Side chains at the interface of a minibinder and a DUF306 protein

The starting design is a 91-residue minibinder that lays two helices across strands and loops of its target, a DUF306 domain-containing protein from unclassified Acidobacteriota.

Target: MAATPSQPDSVVKAGQWGGQHISMTIAAASTEIEFDCGRATVPGAIETDRDGRFVTTGTFLQDRPGPTTPNGPAHRPMRLSGTVKGDDMQVSIVLTDSNEDVGNFTLTFGRTARLVKCK

Starting design: NELTEDEALELLMILNAIYFAIIYRYLRRKGLSRERAIRIASRFAQKAFELYQENMDKFKKPKDFRRAFRKLFRAFRKEIRKAIREHRRRQ

Computed backbone of the complex, before any changes:
Amino acid sequence: MAATPSQPDSVVKAGQWGGQHISMTIAAASTEIEFDCGRATVPGAIETDRDGRFVTTGTFLQDRPGPTTPNGPAHRPMRLSGTVKGDDMQVSIVLTDSNEDVGNFTLTFGRTARLVKCK
Amino acid sequence: NELTEDEALELLMILNAIYFAIIYRYLRRKGLSRERAIRIASRFAQKAFELYQENMDKFKKPKDFRRAFRKLFRAFRKEIRKAIREHRRRQ
């Protein structure tokens, strides 16, 4: 489990963040995230403590090729945690309904993401 | 007609954006910085998301969402007033 930030101090700057296997578009009211094999949404801004640490929640949808099932794909709750230092960000993503590890990612502000989309 | 899970999440995010804008604009009119106004408005959006996730079985129709957001906002006014008081002390 990632450490909980002690007290909010700042917000992660809005804009495009990118890295290997991840794209993150941060806006004032929400953040949209794209992975190789999934997507996620975080409500509100991402708040950091004085050390740049953050913990927030959102919803994750794994991309699923093939025929549509009667129930369709389900959004799953996720926890997004990490650290921002300058223009660099480290994030860890866990699905909180199962404790499944989605992954750990490094992003840079202004960098174009390098995604390898699932088929 | 009951909303699907996808429709419910979409409505949640629409209402979150509306309430975010209401809270943000009000705090900016009261003189809070962009960053601080964003931070406080974001707390509401996060609380609404948590409420939905903890009570998904109770969010079947749009009126359930509107009722829940209204109730949450009434309770959240306390946070808004606190933020304004803290801002004024720093003037």

On the binder's first helix, D6, L9, M13 and F20 span the target from H75 to A28 and A29. On the second, E35, R39, S42, Q46 and F49 follow a track from target V11 past A45 to T59. All structures and effects here come from a structure prediction model, so real binding may differ. Each step mutates the template, meaning the best design so far.

1. Does F20→M + Q53→E improve the fit to the target? Prediction: No, binding worsens greatly. In the template, F20 rests against target A28 and A29, while Q53 only grazes target G58 and P77. The variant cannot be placed reliably, and we cannot tell whether the lost ring or the new charge is responsible.

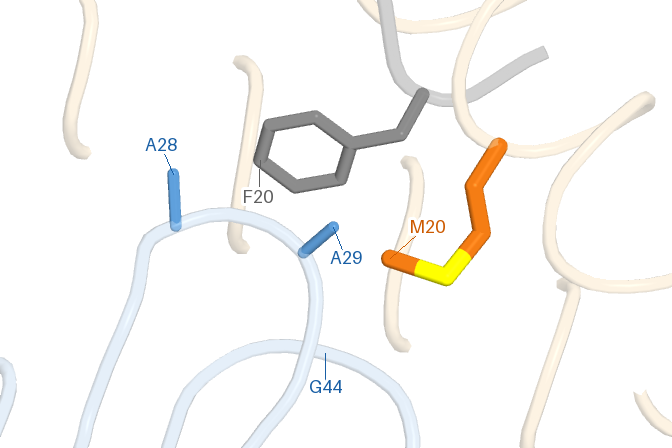
F20→M near target A28, A29 and G44, with the old side chain gray, the new one orange and target residues blue. These views use one predicted model apiece and draw its polar contacts as dashes; the text counts only contacts that most of the models share.

2. Might L9→K + F20→M bind the target more poorly? Prediction: Yes, much more poorly. Binder L9 lies against target T59 and H75, so this pair puts a charge into one packing contact and removes the ring from another. No dependable binding position emerges. F20→M features in both losses so far, but never alone.

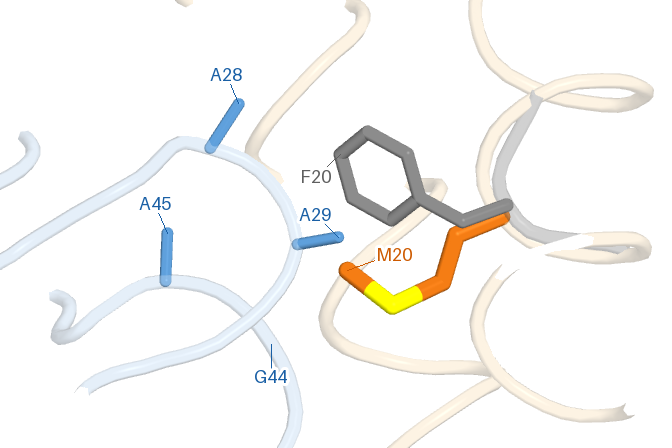
F20→M, overlaid on the template's pose, with target A28, A29, G44 and A45.

3. Consider F49→D + F59→Y. Does it raise, lower or preserve binding? Prediction: It lowers it sharply. Binder F49 covers target P43, G58 and T59, whereas binder F59 sits in a loop without lasting target contact. The variant's placement is uncertain. Burying an aspartate where a ring lay is the likelier cause, though the pair cannot establish that.

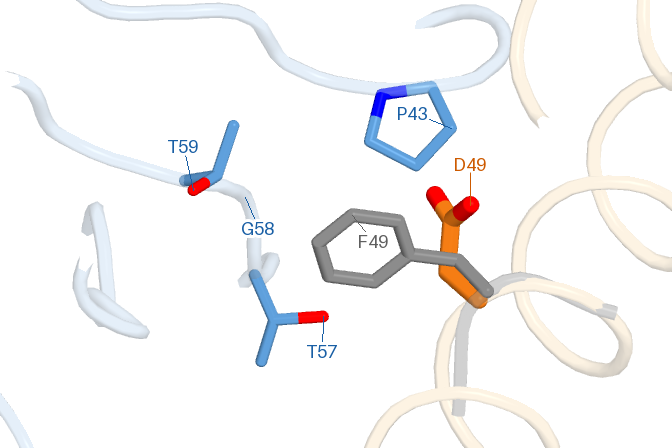
F49→D, overlaid on the template's pose, with target P43, G58 and T59.

4. Does the L9→G variant gain or lose affinity? Prediction: It loses a great deal. Glycine removes the side chain that meets target T59 and H75, and the binder no longer docks convincingly. Since glycine also destabilizes helices, both lost packing and a looser first helix may contribute.

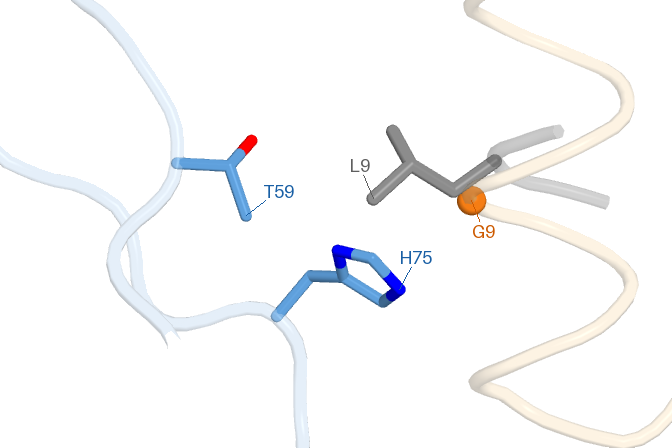
L9→G beside target T59 and H75.

5. Say we put Q46→R into the binder. Gain, loss or no real change in binding? Prediction: A large gain. Glutamine hydrogen-bonds to the backbone of target A45. Arginine keeps that bond, lies along target P43 and forms a salt bridge with target E47. Its length and positive charge probably outweigh the packing lost between binder S42 and target A45. This variant becomes the template.

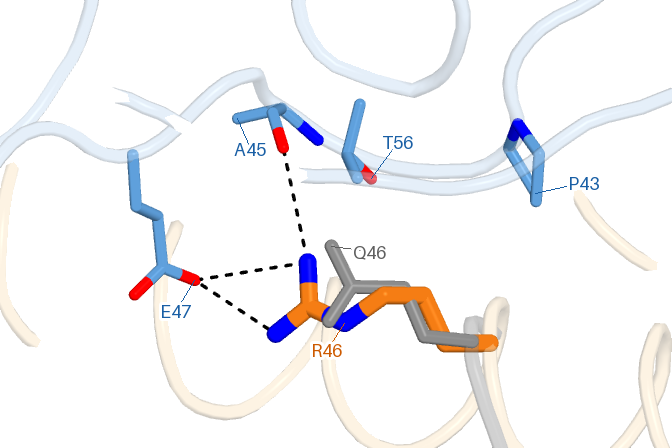
Q46→R with target P43, A45 and E47.

6. Would you expect M13→E to loosen the binder's hold? Prediction: Yes, severely. Methionine sits against target T41 and P43. Glutamate gives up that packing and brings a negative charge close to target E32, where repulsion is likely. Binder L9 also loses touch with target T59.

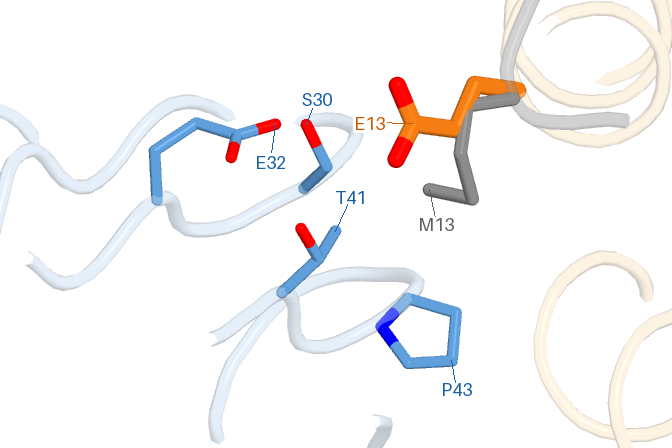
M13→E with target E32, T41 and P43.

7. Does the opposite charge, M13→R, improve complementarity? Prediction: No, binding worsens. Arginine finds no stable partner to replace methionine's contacts with target T41 and P43. It costs less than glutamate, but the two results together suggest that this spot prefers nonpolar packing to either charge.

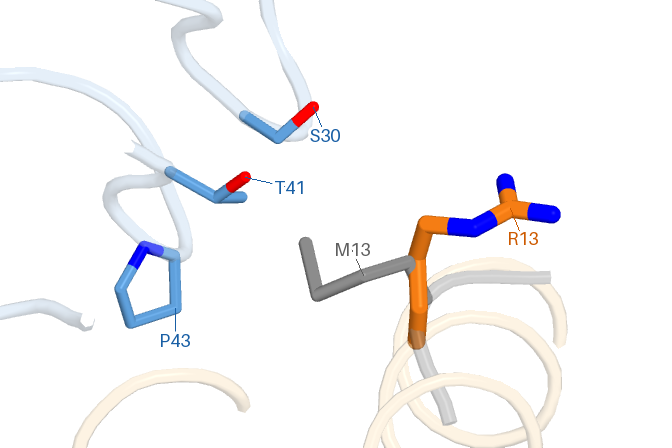
M13→R with target S30, T41 and P43.

8. Might L9→F + F49→H be expected to bind more poorly? Prediction: No, it should bind better. Binder F9 keeps leucine's contacts with target T59 and H75 and also reaches T41. Binder H49 stays against target P43, trading packing on G58 and T59 for a hydrogen bond to T59. Elsewhere, binder Q53 gains a hydrogen bond to that threonine and binder E35 engages target V11, while binder M13 leaves target P43. The wider ring and the polar ring may each help, but their shares cannot be separated. Both join Q46→R in the template.

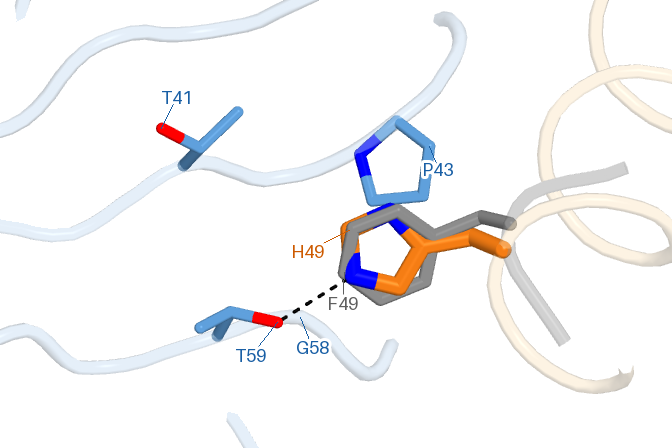
F49→H with target P43, G58 and T59.

9. Consider R39→N, on the second helix. Is binding raised, lowered or preserved? Prediction: Lowered. Arginine stretches across target V11 and E47. The shorter asparagine hydrogen-bonds to E47 but no longer reaches V11, and binder E35 loses its packing and backbone hydrogen bond there too. One new bond apparently does not repay those losses.

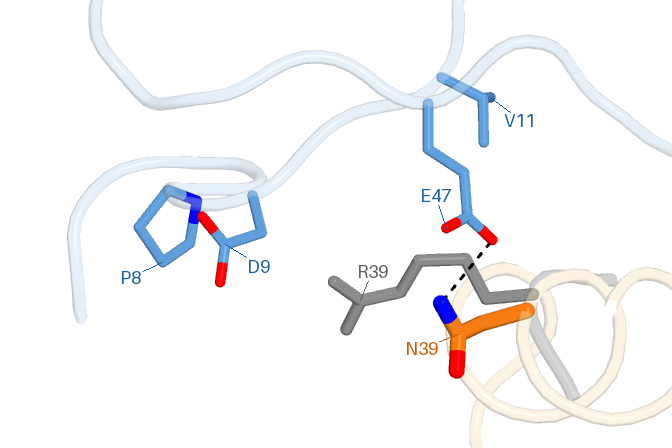
R39→N with target D9, V11 and E47.

10. Tell me whether D6→S + R46→W gains or loses affinity. Prediction: It loses heavily. Binder position 6 swaps a hydrogen bond with target H75 for one with the backbone of target N71. Tryptophan bonds to target T57 but abandons arginine's contacts with P43, A45 and E47. Step 5 makes that loss a plausible cause, although the serine may share the blame.

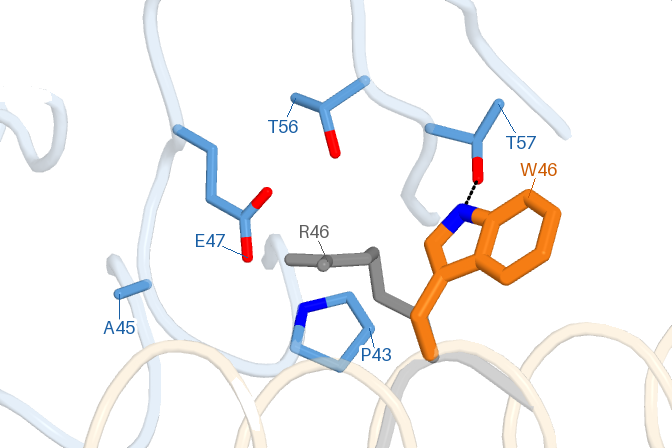
R46→W with target P43, A45, E47 and T57.

11. Say we introduce H49→R. Gain, loss or no real change? Prediction: A large loss. Histidine touches target P43 and hydrogen-bonds to T59, while the arginine variant has no trustworthy docked arrangement. This site accommodates both phenylalanine and histidine, so it may favor a compact ring over a long, charged chain.

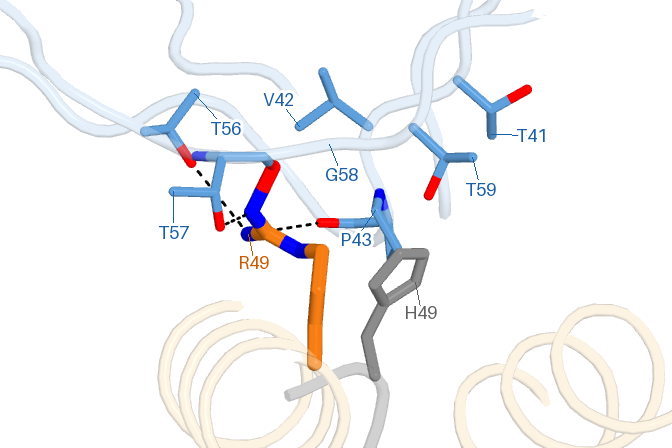
H49→R with target P43, G58 and T59.

12. Would Q53→F loosen the hold on the target? Prediction: Yes, greatly. In the current template, Q53 hydrogen-bonds to target T59 and the G58 backbone, and leans on P77. Phenylalanine contacts target T59 and H75 but can make neither bond. Nonpolar contact seems a poor substitute for satisfying these polar groups.

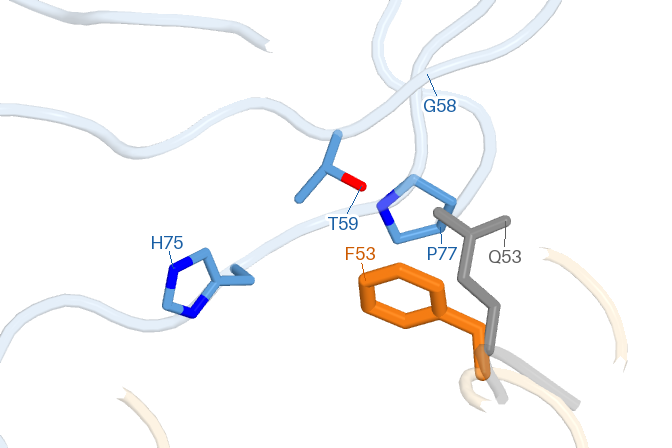
Q53→F with target G58, T59, H75 and P77.

13. Does F9→L + S42→Y make the surfaces more complementary? Prediction: No, binding is far weaker. Binder F9 spans target T41, T59 and H75, and binder S42 tucks against target G44 while bonding to the A45 backbone. The variant has no well-defined placement. Earlier templates dock with L9, so suspicion falls on the bulky tyrosine, though it is not tested alone.

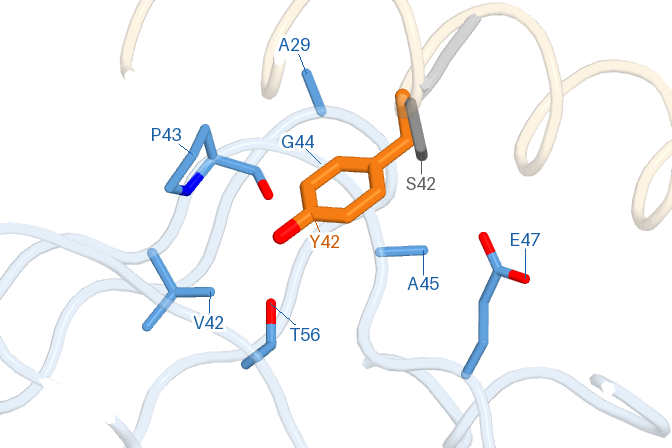
S42→Y, overlaid on the template's pose, with target P43, G44 and A45.

14. Might F9→E + Q53→R bind more poorly? Prediction: Yes, far poorer binding is expected. Of the ring's target partners, glutamate keeps only H75. Arginine loses glutamine's hydrogen bonds and merely brushes target T59, H75, R76 and P77. The binder shifts, parting its D6 from target H75 and its E35 from target V11. Either mutation could set this off.

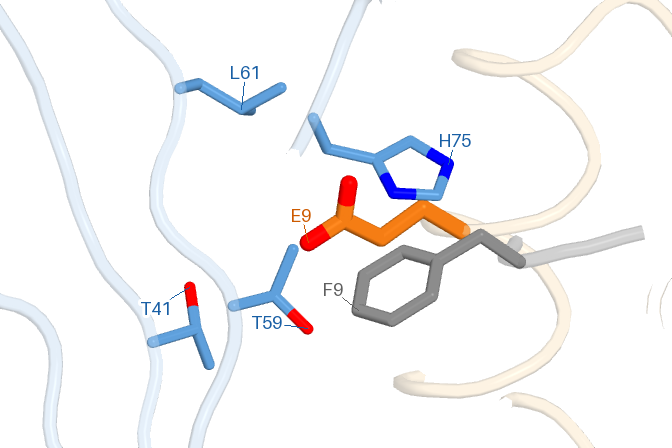
F9→E with target T41, T59 and H75.

15. Consider S42→L alone. Does it raise, lower or preserve binding? Prediction: It lowers it drastically. Leucine lacks serine's hydroxyl and needs more room beside target G44 and A45, and no credible complex results. As with tyrosine, the likely explanation is that the second helix runs too close to this target loop for a large side chain.

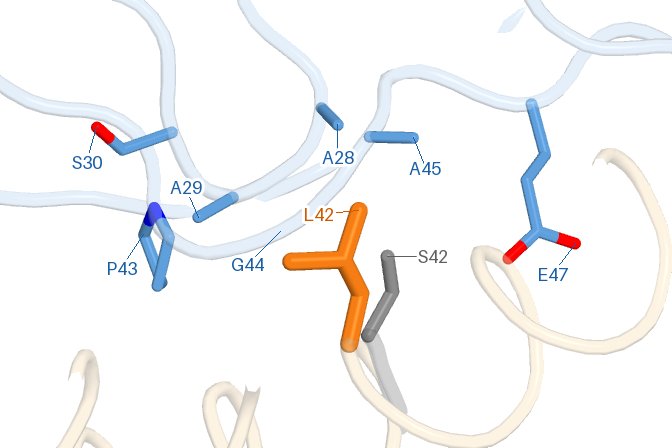
S42→L, overlaid on the template's pose, with target A29, G44 and A45.

16. Does F9→Y gain or lose affinity? Prediction: Neither; affinity is about the same. Tyrosine still lies against target T59 and H75 and now hydrogen-bonds to T41, while binder M13 loses its contact with that threonine. The two changes may offset each other. The template keeps F9.

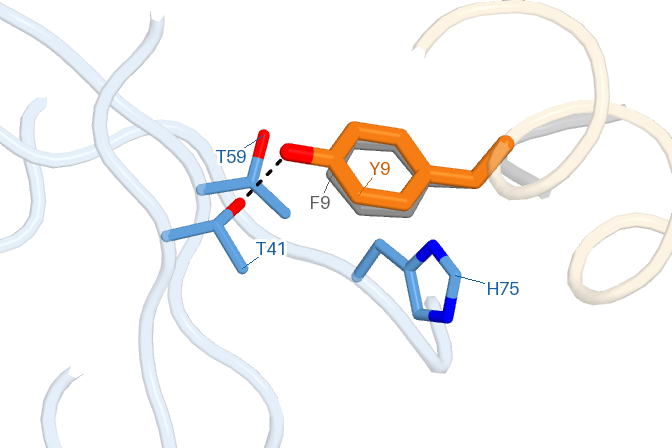
F9→Y with target T41, T59 and H75.

17. Say we make F20→I. Gain, loss or no real change in binding? Prediction: A large loss. Phenylalanine covers target A28 and A29, but isoleucine reaches only A29. Binder R46 also comes away from target P43, and new hydrogen bonds from binder E35 and R39 to target S10 and D9 do not compensate. Being hydrophobic appears insufficient here without the ring's breadth.

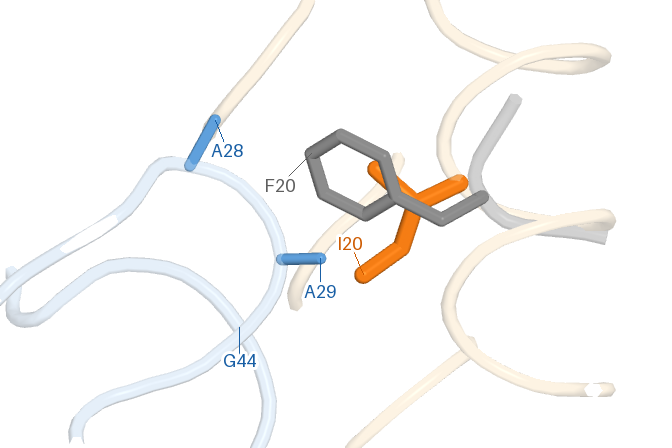
F20→I with target A28, A29 and G44.

The best design overall is the template from step 8, carrying L9→F + Q46→R + F49→H. It is predicted to bind far better than the starting design, and its interface is modelled with confidence.

Final design: NELTEDEAFELLMILNAIYFAIIYRYLRRKGLSRERAIRIASRFARKAHELYQENMDKFKKPKDFRRAFRKLFRAFRKEIRKAIREHRRRQ

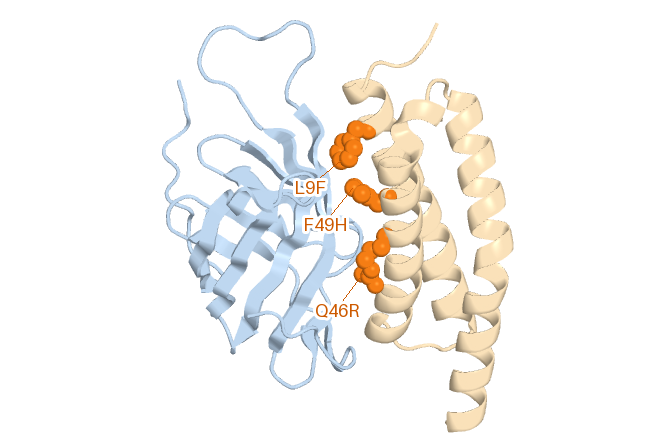
The final complex, with the target pale blue, the binder pale orange and the side chains that differ from the start as orange spheres.

So what does this target want from a binder? On the first helix, the predictions favor broad, uncharged side chains: phenylalanine or tyrosine at position 9 over target T41, T59 and H75, methionine at 13 beside target T41, and phenylalanine at 20 across target A28 and A29. Binder D6 adds a hydrogen bond to target H75, though its value is never tested alone.

On the second helix, they favor well-placed polar groups. Arginine at 46, the clearest single gain, pairs with target E47 while touching P43 and A45. Binder R39 and E35 reach target V11, a small serine at 42 fits against the target's G44 and A45 loop, and binder H49 and Q53 share target T59 as a hydrogen-bond partner.

The predictions argue against glycine at binder position 9, either charge at 13, isoleucine in place of the ring at 20, shortening 39 to asparagine, bulk at 42, arginine at 49, and giving up the hydrogen bonds at 53.